# Substitutions in a minibinder against Regulator of nucleoside diphosphate kinase

Target, Regulator of nucleoside diphosphate kinase: MVVRTIYITEYDVSRLEDLLELAKEFNYRDRDDLKKLEEELSVAKVVDSKDIPPNIVTMNSKFRLRDLNADKEMVLTLVFPKDANIEKGKISVVSPIGTATLGYSVGDTIEWNIRSAAKKFKIEEILYQPEAAGDFHL

Starting minibinder, 78 residues: ESKREKEIKKLQMLLIKIKEQAFWGDTDAVDEFFEVLFENGDITKKEFKELRSLIKDGEVDFEKVIKILEKVLKRLKN

Modelled complex:
Amino acid sequence: MVVRTIYITEYDVSRLEDLLELAKEFNYRDRDDLKKLEEELSVAKVVDSKDIPPNIVTMNSKFRLRDLNADKEMVLTLVFPKDANIEKGKISVVSPIGTATLGYSVGDTIEWNIRSAAKKFKIEEILYQPEAAGDFHL
Amino acid sequence: ESKREKEIKKLQMLLIKIKEQAFWGDTDAVDEFFEVLFENGDITKKEFKELRSLIKDGEVDFEKVIKILEKVLKRLKN
């Protein structure tokens, strides 16, 4: 598995480490995305929230994602599990798409295998990044 | 944090995951989730059998699965 170096804020790291410890208590089979996230965090470029580039998907960022196979776009918000609501486009950071987008930038392509079919998605635009808006509490 | 509060959090996270899997059409490991819930005592034998019956030939009736898990969650909160 190839692990890309991601950018992440110090604030997000601290909250994600707590979340990942809790998520491991669930004896679920789907651990590949959590393992990838843990590995990405271990080598991530950690920056102060004021220094995060505005084209990086951070926690609570709202972004446009394109399904390259279906040529359809969607607007998602990357959230902690307590705020997740897929019907409103709020995806959990511990989901396959969530772990694949955190810390990545506009223009990046990600892959997710669903039912043995590789699906490709592209991060097209960040519509709202808390850090760029000065919302450092999010 | 009480044992009951932890069980509620665990089921809430699973329900979120199941709803996301339903949205994406991802049927992976759903039977294993039900097995874990049953082994941990979070659902009854009757509920486990009902949930398992909703998986057929690699397909999952997510709508009914979600309804049952929401009922279990409501029971745990009360």
């Amino acid at each position: 598995m190839v692990v890309r170096t991601i950018y992440i804020t110090e604030y997000d790291v601290s909250r994600l480490e707590d979340l990942l410890e809790l998520a491991k208590e669930f004896n679920y089979r789907d651990r590949d995305d959590l393992k990838k996230l843990e590995e990405e965090l271990s080598v991530a470029k950690v920056v102060d929230s004021k220094d995060i580039p505005p084209n990086i998907v951070t926690m609570n960022s709202k972004f446009r994602l394109r399904d390259l196979n279906a040529d359809k776009e969607m607007v998602l918000t990357l959230v902690f599990p307590k705020d997740a609501n897929i019907e409103k486009g709020k995806i959990s950071v511990v989901s396959p798409i969530g772990t694949a987008t955190l810390g990545y930038s506009v223009g990046d392509t990600i892959e997710w295998n669903i039912r043995s079919a590789a699906k490709k998605f592209k991060i097209e635009e960040i519509l709202y990044q808390p850090e760029a808006a000065g919302d450092f509490h999010l | 944090e009480s044992k009951r509060e932890k069980e509620i959090k665990k089921l809430q996270m699973l329900l979120i995951k199941i709803k996301e899997q339903a949205f994406w059409g991802d049927t992976d490991a759903v039977d294993e989730f039900f097995e874990v819930l049953f082994e941990n005592g979070d659902i009854t034998k009757k509920e486990f059998k009902e949930l398992r019956s909703l998986i057929k030939d690699g397909e999952v009736d997510f709508e009914k699965v979600i309804k049952i898990l929401e009922k279990v969650l409501k029971r745990l909160k009360n």

The binder's first helix lies across a site running from target Phe26 and Tyr28, past a strand bearing target Ser92, to a hydrophobic pocket around target Trp112. Target residues are marked as such throughout; all others are the binder's. Every structure and outcome here comes from computer prediction, and none has been confirmed by experiment. Each mutant is compared with the parent sequence, the best design so far.

1. K17R+E20R alters the first helix, where Lys17 grazes target Asp30 and Glu20 hydrogen-bonds to the backbone of target Ser92. The mutant is predicted to bind far worse, with no reliable placement on the target. Arginine probably cannot replace the carboxylate as a hydrogen-bond acceptor.

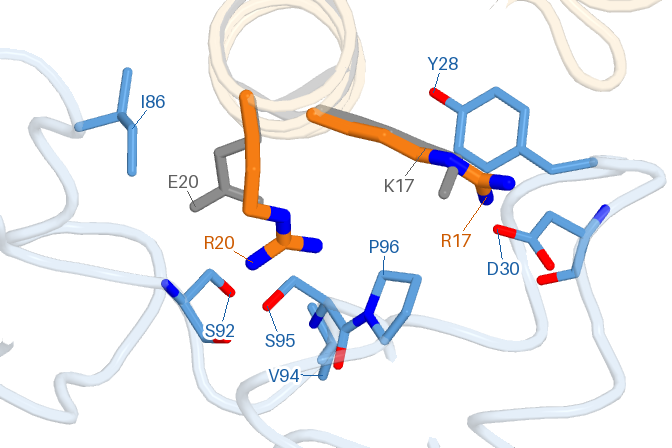
E20R and K17R overlaid on the parent's pose, with old side chains gray, new ones orange and target residues, including Asp30 and Ser92, blue. Only one of the repeated predictions is pictured each time, with dashes for its possible hydrogen bonds; the discussion ignores those that don't recur across predictions.

2. K9R+K17L+E20G changes the same two positions plus Lys9, which brushes target Phe26. This set is expected to reduce affinity sharply, and its binding mode is uncertain. Glycine removes the hydrogen-bonding side chain and may also loosen the helix.

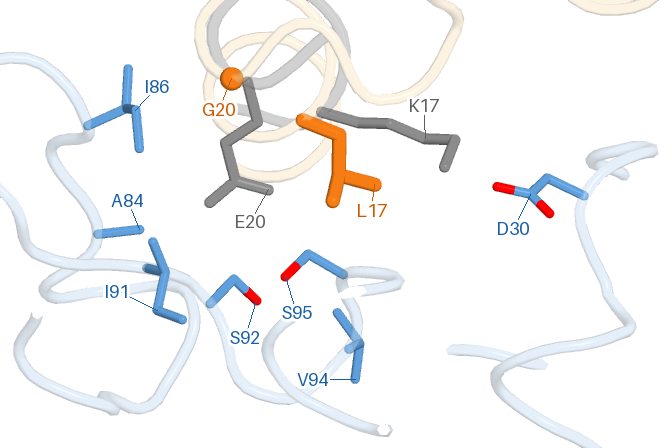
E20G and K17L on the parent's pose, near target Asp30, Ser92 and Val94.

3. K10Y+G25Y+E59L replaces Lys10, which contacts target Phe26 and Tyr28; Gly25, a loop residue near target Ile114 and Arg115; and Glu59, which forms a salt bridge with that arginine. The result is far inferior by the score. No dependable complex emerges, perhaps because the salt bridge is lost or tyrosine crowds the loop.

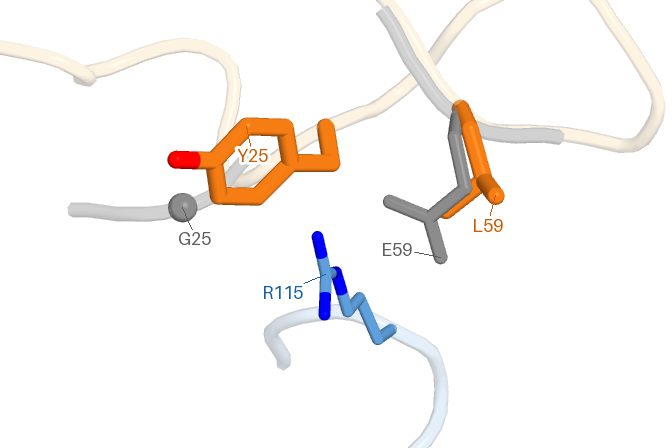
G25Y and E59L on the parent's pose, beside target Arg115.

4. E20W+W24M+V36W changes Glu20, the partner of target Ser92, and Trp24, which nestles among target Met74, Ile97, Trp112 and Phe121. Val36, in the second helix, has no lasting contact. The combination is expected to hurt greatly and leaves the pose unresolved. Giving up a hydrogen bond and a pocket-filling ring together is a plausible cause.

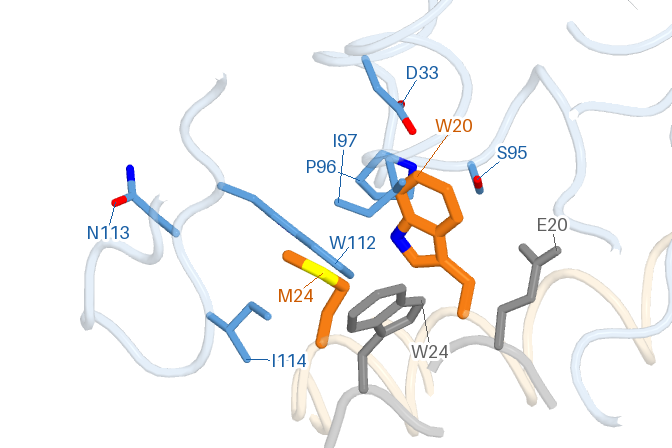
E20W and W24M on the parent's pose, near target Ser95, Ile97 and Trp112.

5. K10N+W24V+V36M revisits Lys10 on target Phe26, Trp24 in the pocket and the unengaged Val36. This is a much poorer predicted binder, without a trustworthy pose. Valine is probably too small for the pocket, though the other substitutions may contribute.

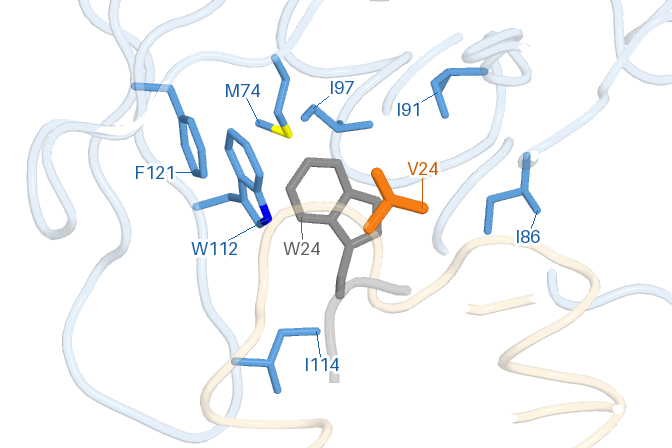
W24V among target Met74, Ile97, Trp112 and Phe121.

6. K10F+K17R exchanges the lysine against target Phe26 and Tyr28 and the lysine skimming target Asp30. The pair is expected to enhance affinity greatly, and this mutant becomes the parent sequence. Phe10 rests against target Leu22, Phe26 and Tyr28. Arg17 forms a salt bridge with target Asp33, hydrogen-bonds to the backbone of target Val94 and lies along target Ser95 and Pro96, despite the like charge of nearby target Arg31. Aromatic packing and arginine's polar reach may both matter. Since K17R also appears in mutant 1, E20R is the likelier culprit there.

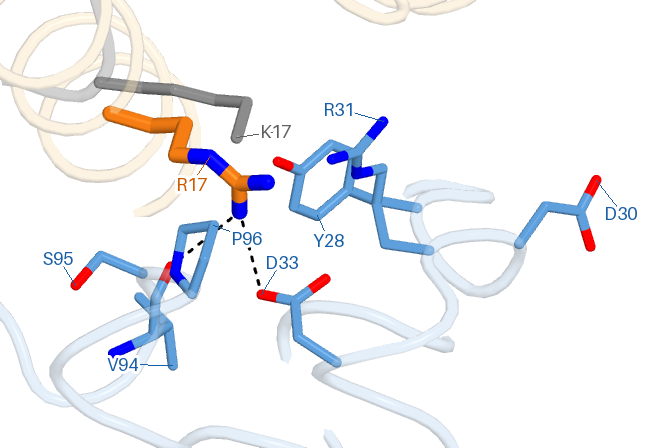
K17R with target Arg31, Asp33, Val94, Ser95 and Pro96.

7. W24F+A29G shrinks Trp24, in the pocket, and Ala29, which now touches target Arg31. Predicted binding is essentially unchanged, so the parent sequence stays. Phe24 contacts target Ile86 and Trp112, while the Gly29 backbone hydrogen-bonds to target Arg31, possibly offsetting the smaller ring.

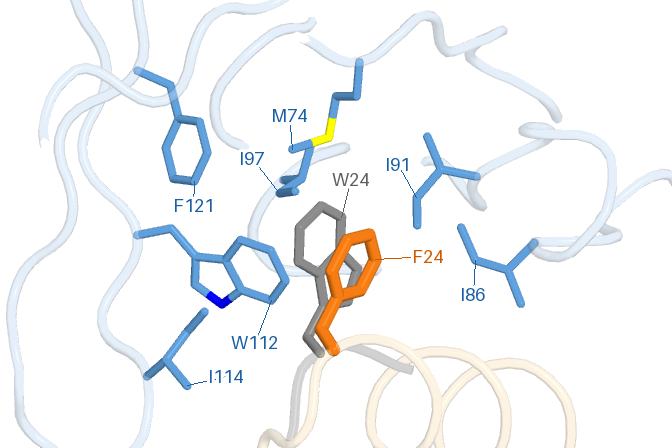
W24F with target Met74, Ile86, Ile97 and Trp112.

8. I16M+N40L replaces Ile16, which leans on target Ala84, and Asn40, which hydrogen-bonds to target Asn27 and the backbone of target Phe26. The mutant is predicted to bind worse. Met16 still meets target Ala84 and Leu40 touches target Phe26, but leucine cannot make asparagine's hydrogen bonds, which may explain the decline.

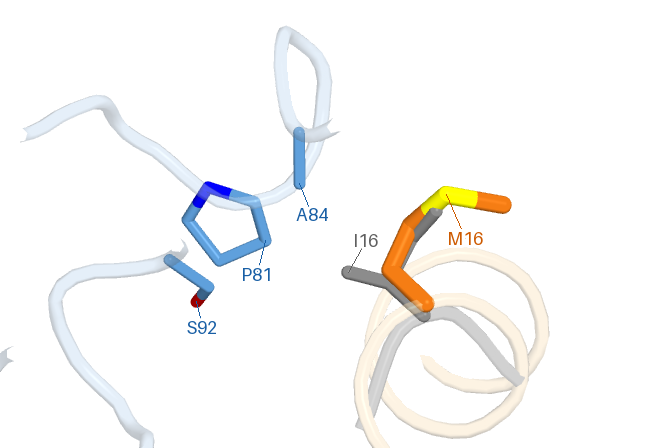
I16M near target Pro81, Ala84 and Ser92.

9. D28Q+F33L changes Asp28, a salt-bridge partner of target Arg31, and Phe33, which sits against target Tyr28 and Arg31. By the score it is about level with the parent sequence, which is retained. Gln28 hydrogen-bonds to the backbone of target Asn113 and Leu33 still reaches target Tyr28, suggesting that neither original side chain is essential.

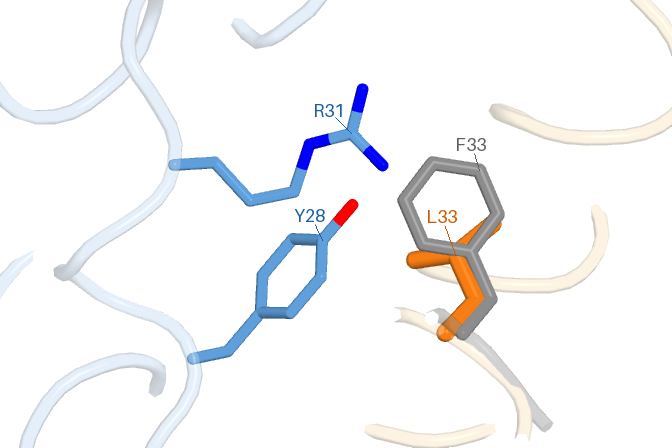
F33L beside target Tyr28 and Arg31.

10. E7V+M13Q+D28E alters Glu7 on target Phe26, Asp28 opposite target Arg31, and Met13, which is surrounded by target Leu19, Ala23, Tyr28, Pro81 and Val94. A large loss of affinity is expected, and the binder finds no convincing position. Burying polar glutamine among those hydrophobic neighbors is the likeliest cost.

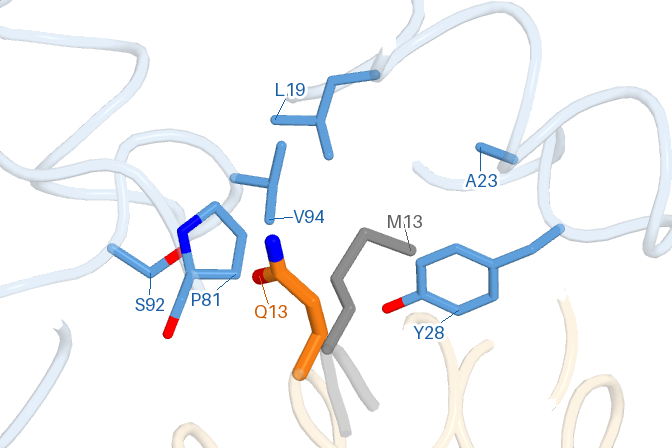
M13Q on the parent's pose, among target Leu19, Ala23, Tyr28, Pro81 and Val94.

11. E7W+G58D+E59W involves Glu7 on target Phe26, Gly58 at the fringe of target Arg115, and Glu59, which pairs with that arginine's charge. It is a poorer predicted binder. Trp7 and Asp58 find no new partners and Trp59 has no stable contact, pointing to the lost salt bridge as a possible cause.

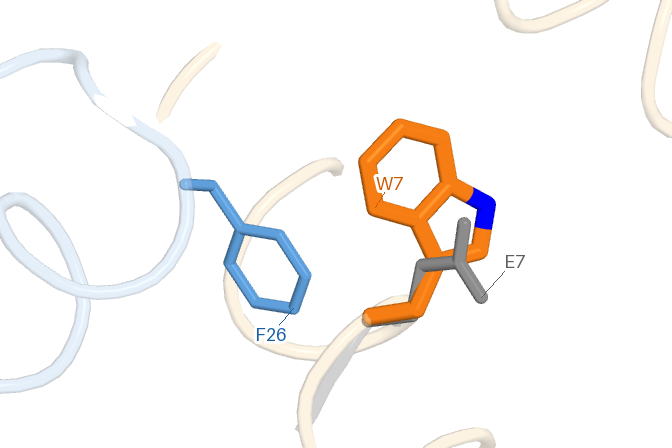
E7W next to target Phe26.

12. F33W+N40F enlarges Phe33, against target Tyr28 and Arg31, and Asn40, bonded to target Phe26 and Asn27. The mutant is far inferior by the score. Trp33 loses target Tyr28, Phe40 lacks the hydrogen bonds, and Lys6 and Phe10 part from target Leu22. Extra bulk on the second helix may displace the first.

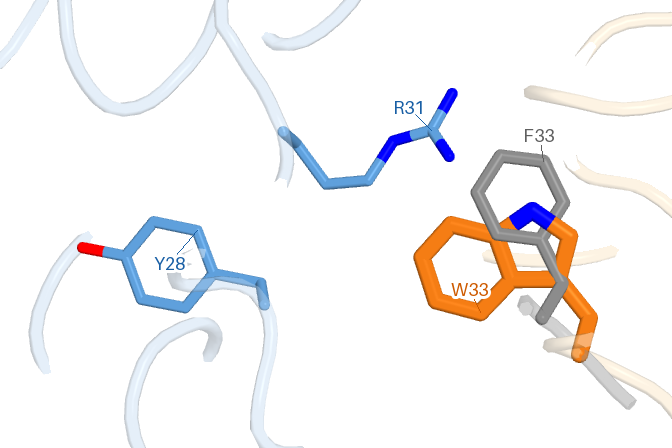
F33W with target Tyr28 and Arg31.

13. K3R+A29G+F33A replaces Lys3, in glancing contact with target Phe26; Ala29, on target Arg31; and Phe33, on target Tyr28 and Arg31. This mutant is predicted to bind better and becomes the parent sequence. Arg3 forms a salt bridge with target Glu25 and lies against target Phe26. Gly29 and Ala33 hardly reach the target, while Arg17 shifts its packing from target Ser95 and Pro96 to target Tyr28. The gain could reflect the new charge pair, the added room, or both.

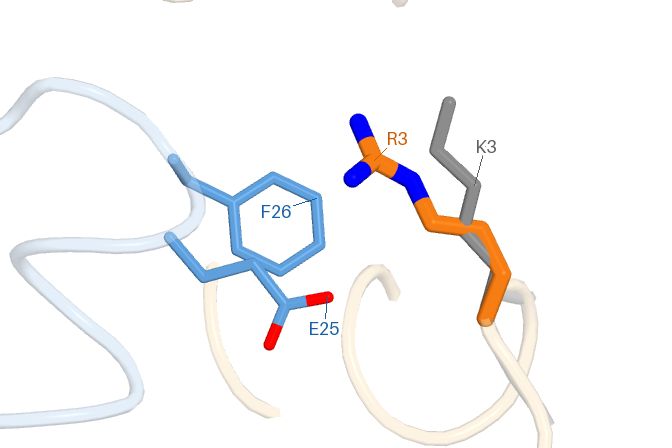
K3R beside target Glu25 and Phe26.

14. R3K+W24F+D26S changes Arg3, paired with target Glu25, along with Trp24 in the pocket and Asp26 on target Trp112. Together they are expected to hurt considerably. Lys3 and Ser26 disengage, and Phe24 misses target Phe121. Because W24F is tolerated in mutant 7, the losses at positions 3 and 26 may weigh more.

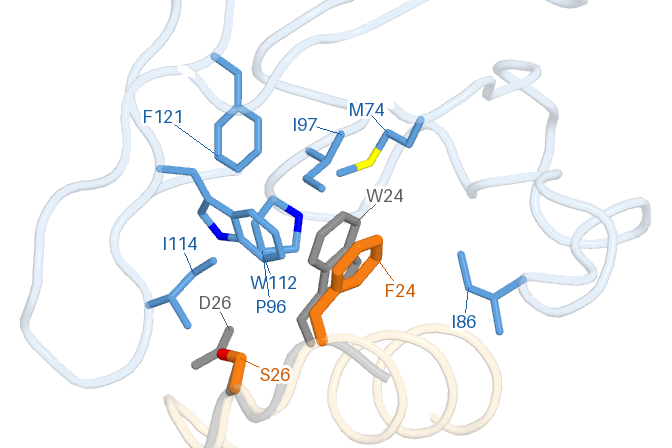
W24F and D26S near target Met74, Ile97, Trp112 and Phe121.

15. W24L+D28W replaces the pocket tryptophan and the aspartate paired with target Arg31. Predicted binding is much worse. Leu24 reaches target Ile97 and Trp112 but not target Met74 or Phe121. Trp28 keeps a backbone hydrogen bond to target Arg31, but that arginine's salt bridges to positions 28 and 32 disappear. An underfilled pocket and lost charge pairing probably both count.

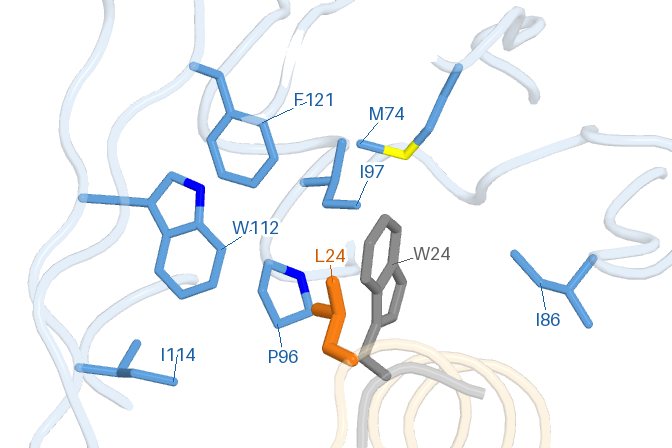
W24L among target Met74, Ile97, Trp112 and Phe121.

16. K9V+T27Y+G29Q alters residues that only brush target Leu22, Arg115 and Arg31, respectively. The set is expected to reduce affinity. Each new side chain packs against its neighbor, and Gln29 also hydrogen-bonds to target Arg31. These added contacts do not explain the drop, though Glu32 does lose its salt bridge to that arginine.

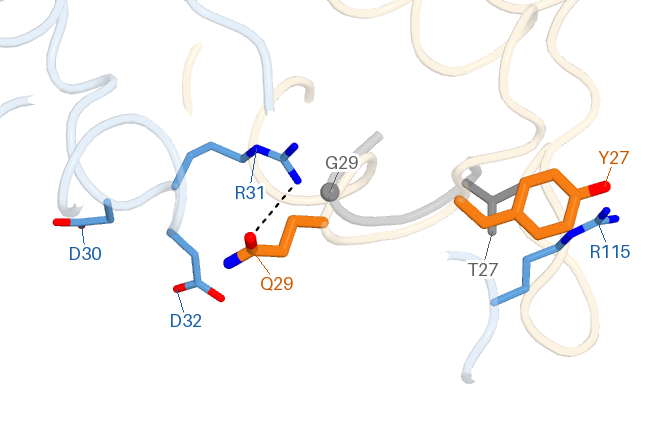
G29Q and T27Y near target Arg31 and Arg115.

The best design is mutant 13, a far better predicted binder than the start, carrying K3R+K10F+K17R+A29G+F33A: ESRREKEIKFLQMLLIRIKEQAFWGDTDGVDEAFEVLFENGDITKKEFKELRSLIKDGEVDFEKVIKILEKVLKRLKN

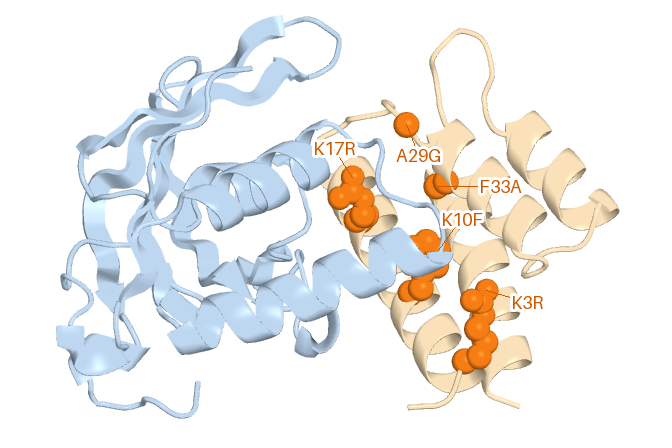
The final complex, with the target pale blue, the binder pale orange and side chains that differ from the start as orange spheres.

The predictions favor an interface carried by the binder's first helix. Its hydrophobic anchors are Phe10 against target Leu22, Phe26 and Tyr28, Met13 against target Pro81 and Val94, and a large aromatic residue at position 24 in the pocket around target Trp112. Its polar anchors are Arg3 for target Glu25, Arg17 for target Asp33 and the target Val94 backbone, and Glu20 for target Ser92 and Ser95. Beyond that helix, they favor acidic residues facing target Arg31 and Arg115, a hydrogen-bonding Asn40, and small residues at positions 29 and 33.

Mutants fare worse in the predictions when they replace Glu20 or Glu59, put a nonaromatic residue at position 24, make position 13 polar, or add bulk at positions 29, 33 and 40. Every mutant combines several substitutions, so each single-position preference remains an inference.